Student: The target is DNA-3-methyladenine glycosylase II from Spirochaetales: MHEQAIQQLRNADPMLDHVIGKVGTLNYAPEQDGFAFLVQVIIGQMLSAKAADTIYARLVDKVDSSVTPAAVAMLEEDVLRSLGIARRKAQTILALAQEVIQDPKVLDELAFLDDRQCLASLCRYKGIGPWTAKMYLIFVLDRPDVLPLEDGAFLQAFRHLYGDVDIETRASLWKPYRSLAARHLYRFLDLGYCT

The starting nanobody is: QVQLQESGGGLVQAGGSLRLSCAASGSTKTISTTGWYRQAPGKEREFVAAINRRGGTNYADSVKGRFTISRDNAKNTVYLQMNSLKPEDTAVYYCAVWRPVPLRLSYWGQGTQVTVSS

Every structure and effect on binding here comes from computer prediction, and none has been measured.

Numbering straight along each chain, what happens to binding with N52S+R104L+L105V+Y107L?

Tutor: It probably deteriorates sharply. In the starting design, our template, CDR2's Asn52 hydrogen-bonds to target Asn27. In CDR3, Arg104 rests against target Tyr186 and Asp190, Leu105 lies on target Ala49 and Asp53, and Tyr107 hydrogen-bonds to that same Asp53. The candidate has no reliable placement on the target. Lost hydrogen bonds may contribute, but no single change can be blamed.

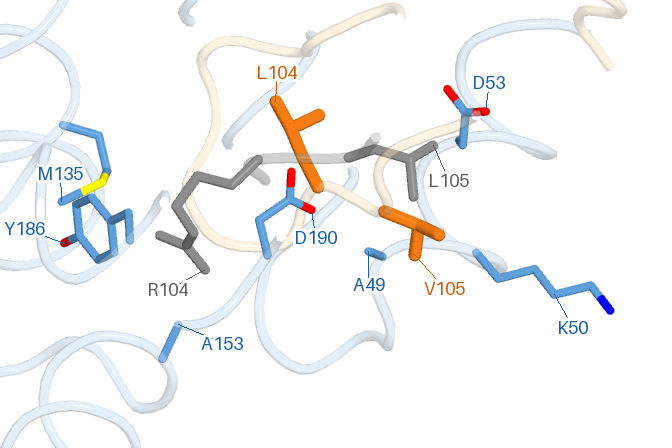
R104L and L105V near target Ala49, Asp53, Tyr186 and Asp190, with old side chains gray, new ones orange and target residues blue. Dashes in these pictures mark polar contacts in a single prediction; the discussion ignores those that don't recur across predictions.

Student: Would P102D make the binder better?

Tutor: Probably not; it looks unchanged. Pro102 in CDR3 sits against a hydrophobic patch of target Phe37, Val41, Met135 and Phe139. Aspartate, poorly suited to such surroundings, only grazes target Ala49. However, the binder's Val101 picks up Phe37 and its Leu103 picks up Phe139, so the neighbors may compensate.

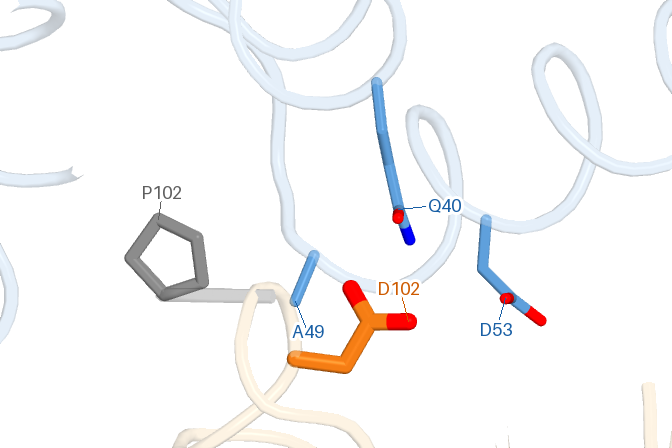
P102D with target Gln40, Ala49 and Asp53, the old binder overlaid on the new pose.

Student: Where does R104I land relative to the template?

Tutor: On par, by prediction. Isoleucine lies against target Tyr186 and Asp190 just as arginine does, and the binder's Trp98 and Ser106 add hydrogen bonds to Asp190. In this template, position 104 seems to manage without a charge.

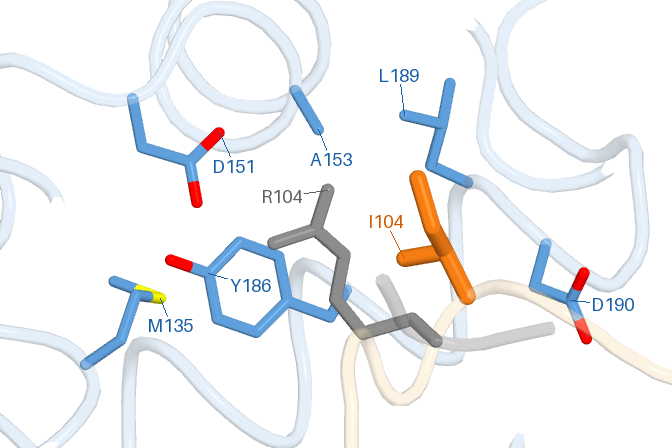
R104I beside target Tyr186, Leu189 and Asp190.

Student: What happens to binding when the binder carries G56L+R99S+L103R+S106G?

Tutor: It probably weakens greatly. In the template, CDR2's Gly56 just brushes target Asn27. In CDR3, Arg99 forms a salt bridge with target Asp53, Leu103 touches target Ala52, and Ser106 hydrogen-bonds to the backbone of target Asp190. No dependable pose emerges for the candidate. Serine cannot replace that salt bridge, though its loss is only one possible cause.

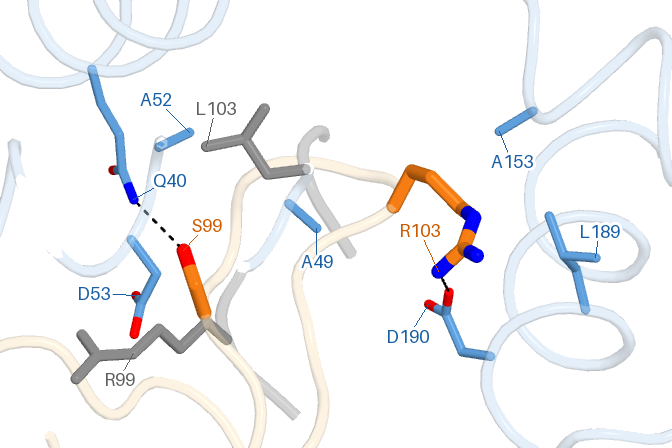
L103R and R99S near target Gln40, Ala52 and Asp53.

Student: Would P102N be an improvement?

Tutor: Probably not; predicted binding holds steady. Like aspartate, asparagine leaves the hydrophobic patch and has only a glancing contact with target Ala49, while the binder's Val101 and Leu103 again take over Phe37 and Phe139. Charged and neutral replacements behave alike, suggesting that keeping the patch covered matters more than which residue covers it.

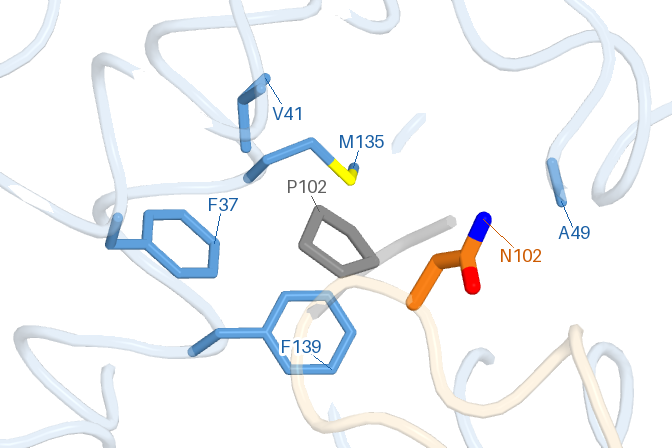
P102N with target Phe37, Val41, Ala49 and Phe139.

Student: Where does L105A land?

Tutor: Level with the template, in the prediction. Alanine still reaches target Ala49 and Asp53, so the rest of the leucine side chain apparently adds little.

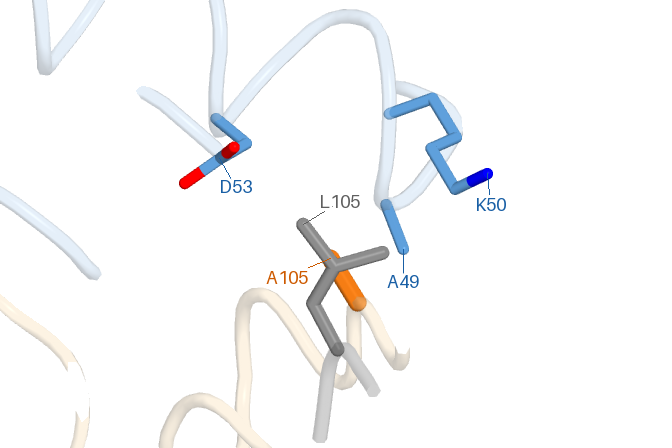
L105A beside target Ala49, Lys50 and Asp53.

Student: What happens to binding with N58Y+W98D+R99Y+Y107M?

Tutor: It probably falls steeply. The template's Asn58, in CDR2, hydrogen-bonds to the backbone of target Thr25. Its Trp98, in CDR3, lies on target Arg187 and Asp190, while its Arg99 and Tyr107 both hold target Asp53. The candidate cannot be placed with confidence, so the individual effects remain unknown. We keep the starting design.

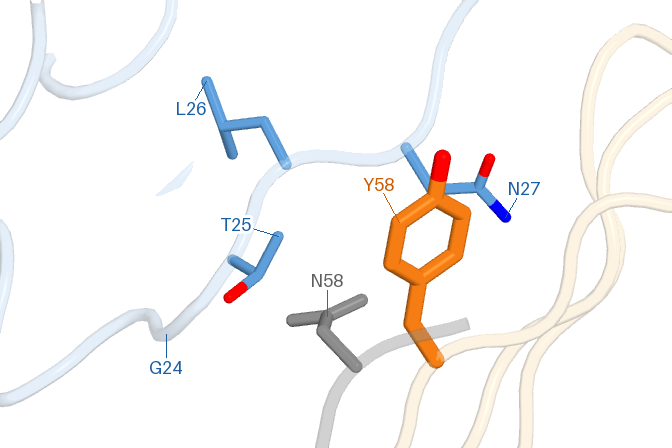
N58Y near target Gly24, Thr25 and Asn27.

Student: Would G56E help?

Tutor: Probably not; it looks about the same. Glutamate makes fuller contact with target Asn27 than glycine does, but forms no salt bridge. In CDR3, Val101 takes over target Met135 from Pro102, and Leu103 reaches target Asp53. Extra contact alone need not bring a gain.

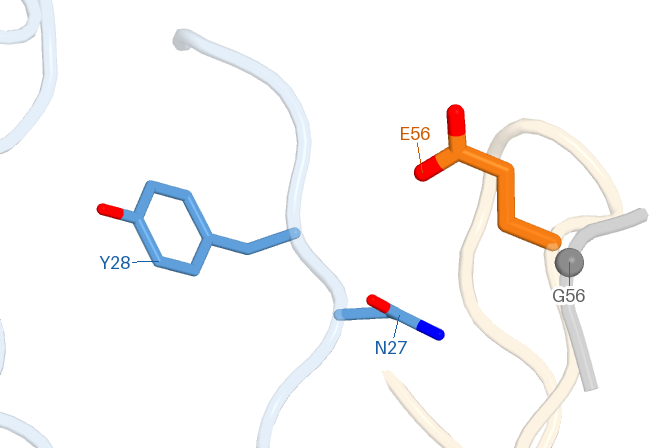
G56E beside target Asn27 and Tyr28.

Student: Where does T33D+N52H+W98F+V101P land relative to the template?

Tutor: Far above it, by prediction. Thr33 in CDR1 hardly reaches target Arg187, whereas aspartate forms a salt bridge with it. His52 gives up asparagine's hydrogen bonds to target Asn27 and rests on Asn27 and Tyr28. Phe98 keeps tryptophan's contact with Arg187 and trades target Asp190 for Leu191. Position 101 moves from target Gln40 to Phe139 on becoming proline, and the binder's Tyr107 loses its hydrogen bond to Asp53.

Charge pairing, hydrophobic contact and a stiffer CDR3 could all contribute, but they arrive together. All four changes enter the new template.

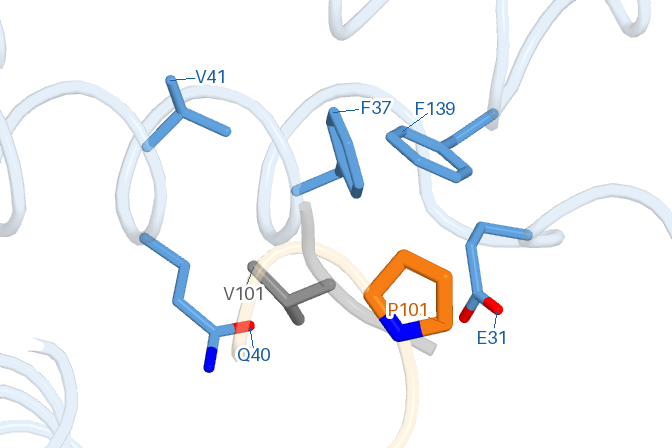
V101P among target Glu31, Phe37, Gln40, Val41 and Phe139.

Student: What happens to binding if that template carries F98L?

Tutor: It probably deteriorates. Phenylalanine spans target Arg187 and Leu191, while leucine reaches only Arg187. The binder's Arg104 also loses the salt bridge it makes with target Asp190 in this template. A broad aromatic ring seems to fit this helical surface better and may support the neighboring contacts.

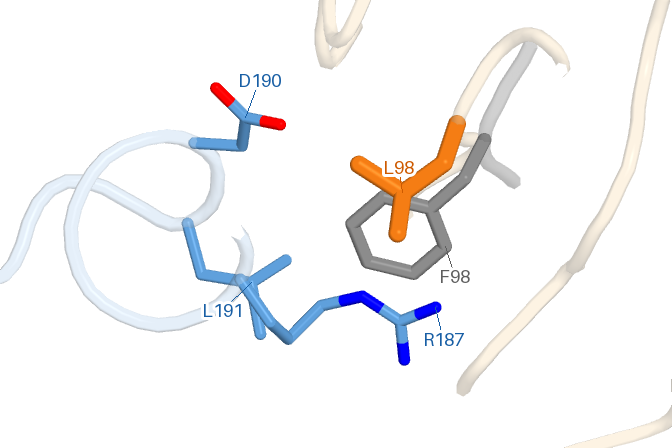
F98L against target Arg187, Asp190 and Leu191.

Student: Would R54F make the binder better?

Tutor: Probably not; it looks unchanged. Arg54 in CDR2 touches target Ala29 and Gln32 and hydrogen-bonds to the backbone of Pro30. Phenylalanine retains only Ala29, while the binder's Arg104 gains target Leu189. Those extra arginine contacts along the target loop appear dispensable.

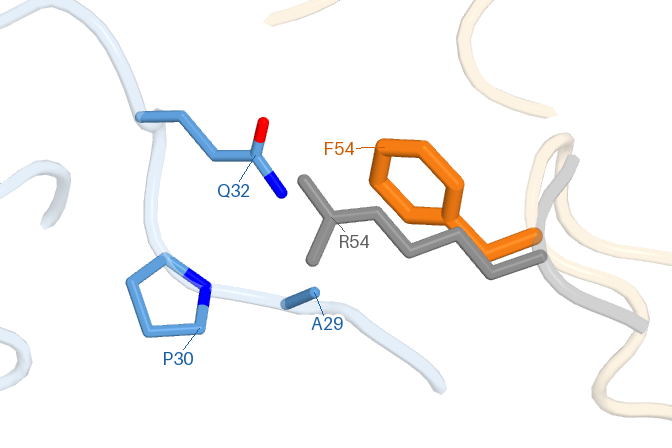
R54F beside target Ala29, Pro30 and Gln32.

Student: Where does D33W land?

Tutor: Far below the template, as modelled. The salt bridge to target Arg187 disappears, and tryptophan only skims target Asn27 and Tyr28. The pose shifts, and although contacts form elsewhere, the binder's Arg54 loses target Pro30 and its Pro102 loses target Gln40. This change alone suggests that a small acid suits the position much better than a bulky ring.

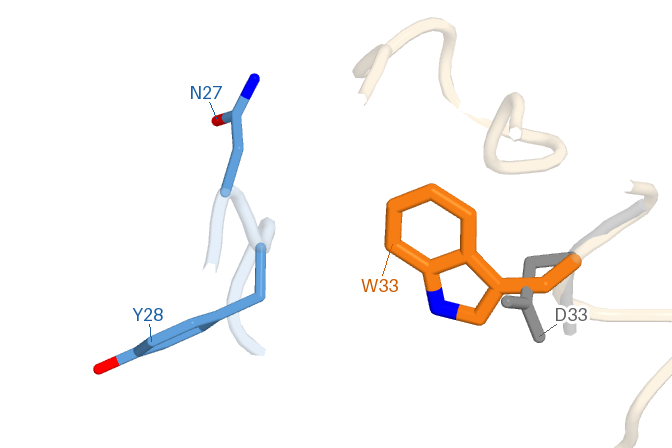
D33W with target Asn27 and Tyr28, the old binder overlaid on the new pose.

Student: What happens to binding with L105G?

Tutor: It probably improves. Leucine lies against target Ala49, Lys50 and Asp53. Glycine gives up those contacts, but its backbone hydrogen-bonds to target Asp190, and the adjacent Ser106 gains a hydrogen bond to Asp190's backbone. Alanine in the earlier template kept leucine's contacts and made no difference, so glycine's backbone freedom may be what lets CDR3 settle here. L105G joins the template.

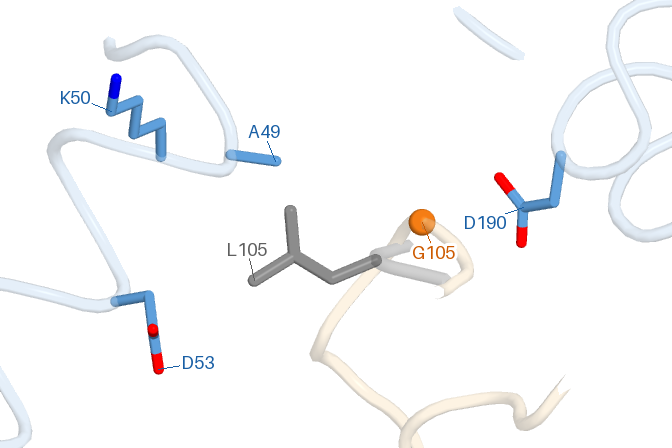
L105G with target Ala49, Lys50, Asp53 and Asp190.

Student: Would R104W improve on that?

Tutor: Probably not; it looks much worse. Arginine touches target Leu189 and forms a salt bridge with Asp190, whereas tryptophan lies against target Phe139 and Tyr186. Isoleucine was tolerated when arginine had no such bridge, so the cost may reflect losing a charge pair that now matters, tryptophan's bulk, or both.

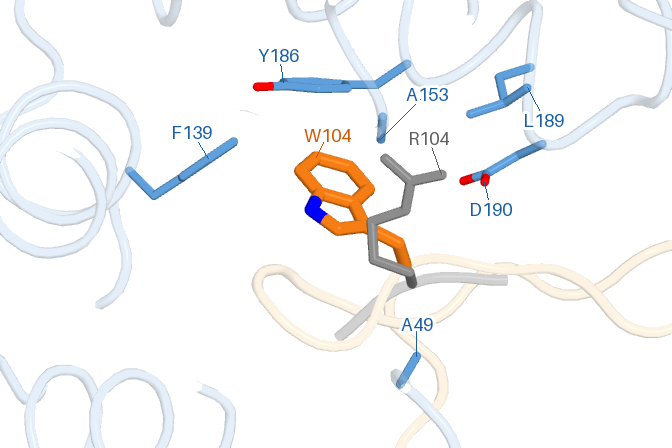
R104W among target Phe139, Tyr186, Leu189 and Asp190.

Student: Where does S106Y land relative to the template?

Tutor: Well below it, with a large predicted drop. Serine hydrogen-bonds to the backbone of target Asp190. Tyrosine instead lies across Asp190 and Leu191, and a new hydrogen bond from framework Tyr37 to the backbone of target Val23 does not compensate. A short hydroxyl side chain probably permits a close approach that the ring obstructs.

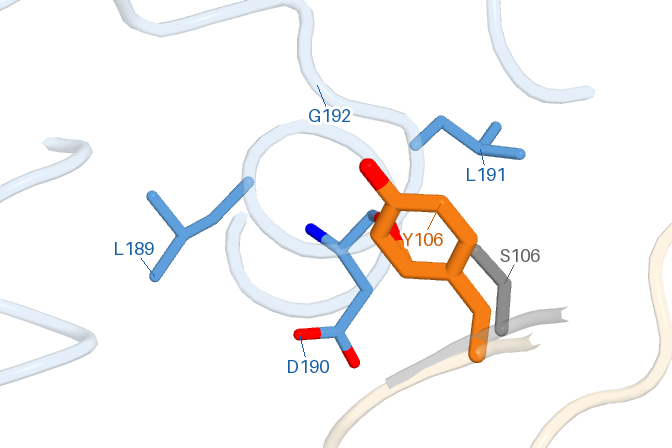
S106Y beside target Asp190, Leu191 and Gly192.

Student: What happens to binding when the binder carries N58S?

Tutor: It probably improves. Serine preserves asparagine's hydrogen bond to the backbone of target Thr25, and the binder's His52 loses its contact with target Asn27. The contacts don't explain the gain, though a shorter side chain may sit more easily against this loop. N58S is carried forward.

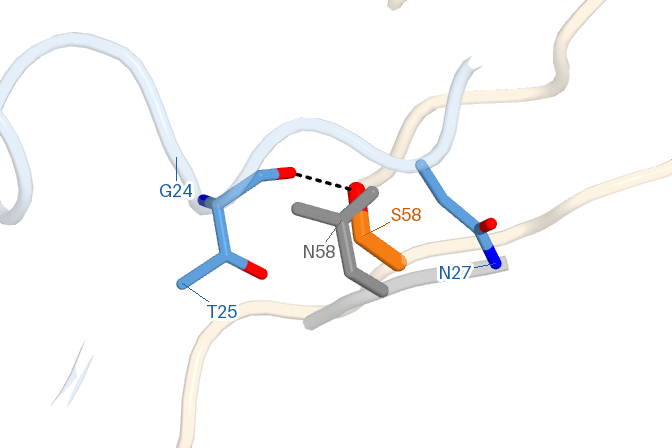
N58S beside target Gly24, Thr25 and Asn27.

Student: Would D33W make this template better?

Tutor: Probably not; it looks worse. This time tryptophan rests on target Leu26, Asn27, Tyr28 and Arg187, and the predicted loss is smaller than before. Even so, that broad contact does not appear to replace aspartate's salt bridge with Arg187.

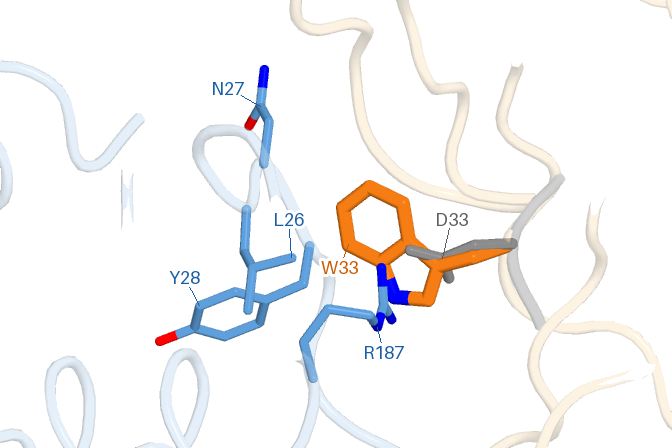
D33W with target Leu26, Asn27, Tyr28 and Arg187.

Student: Where does S58D land?

Tutor: Below the template, by prediction. Aspartate keeps the hydrogen bond to target Thr25's backbone and adds one to its side chain. Nearby, His52 regains target Asn27, but the binder's Thr57 loses its backbone hydrogen bond to that residue, and Arg54 loses target Pro30 and Gln32. The larger, charged side chain may unsettle how CDR2 lies along the loop.

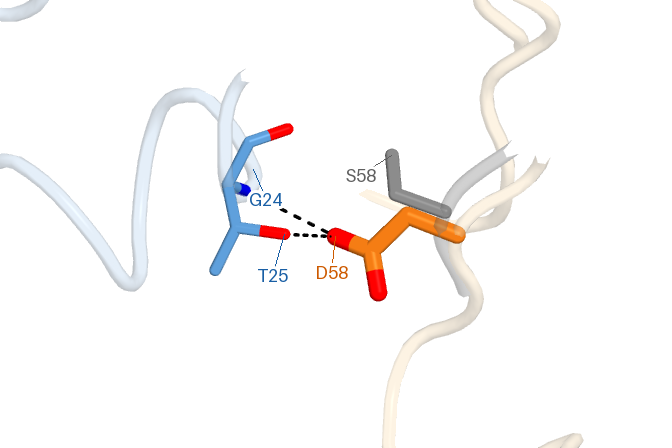
S58D beside target Gly24 and Thr25.

Student: Which design is best overall, and what does this target want?

Tutor: The best carries T33D+N52H+N58S+W98F+V101P+L105G, with a confidently modelled interface and predicted binding far better than the start: QVQLQESGGGLVQAGGSLRLSCAASGSTKTISDTGWYRQAPGKEREFVAAIHRRGGTSYADSVKGRFTISRDNAKNTVYLQMNSLKPEDTAVYYCAVFRPPPLRGSYWGQGTQVTVSS

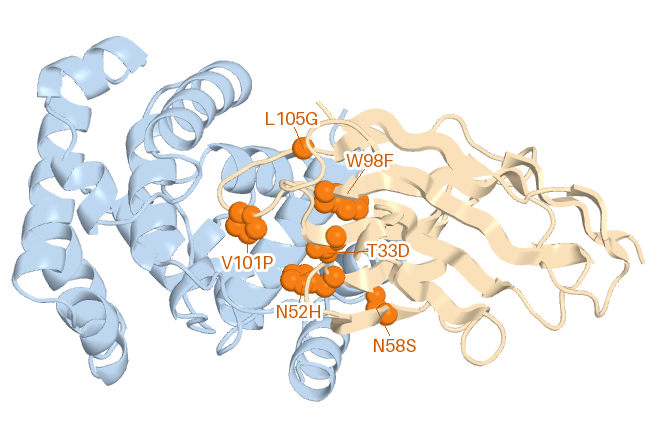
The final complex, with the target pale blue, the binder pale orange and side chains that differ from the start as orange spheres.

Tutor: Around the target's helical Arg187, Asp190 and Leu191, the predictions favor a binder with aspartate at 33, an aromatic ring at 98, arginine at 104, glycine at 105 and serine at 106. Along the target loop from Thr25 to Gln32, they favor small, neutral serine at 58, while 54 and 56 tolerate the substitutions tried. His52 and Pro101 belong to the best design, but their separate worth is unknown.

The hydrophobic patch at target Phe37, Val41 and Phe139 seems to want nonpolar cover, here from Pro101 and Pro102. The binder's Glu44, Arg53 and Arg99 pair with target Lys22, Glu31 and Asp53, and framework Tyr37, Phe47 and Trp108 cover target Val23 and Leu191, though none is tested alone.

The predictions argue against bulky rings at 33, 104 and 106, leucine at 98 and aspartate at 58. At this site, they favor preserving charge pairs and close backbone hydrogen bonds over enlarging side chains for more contact.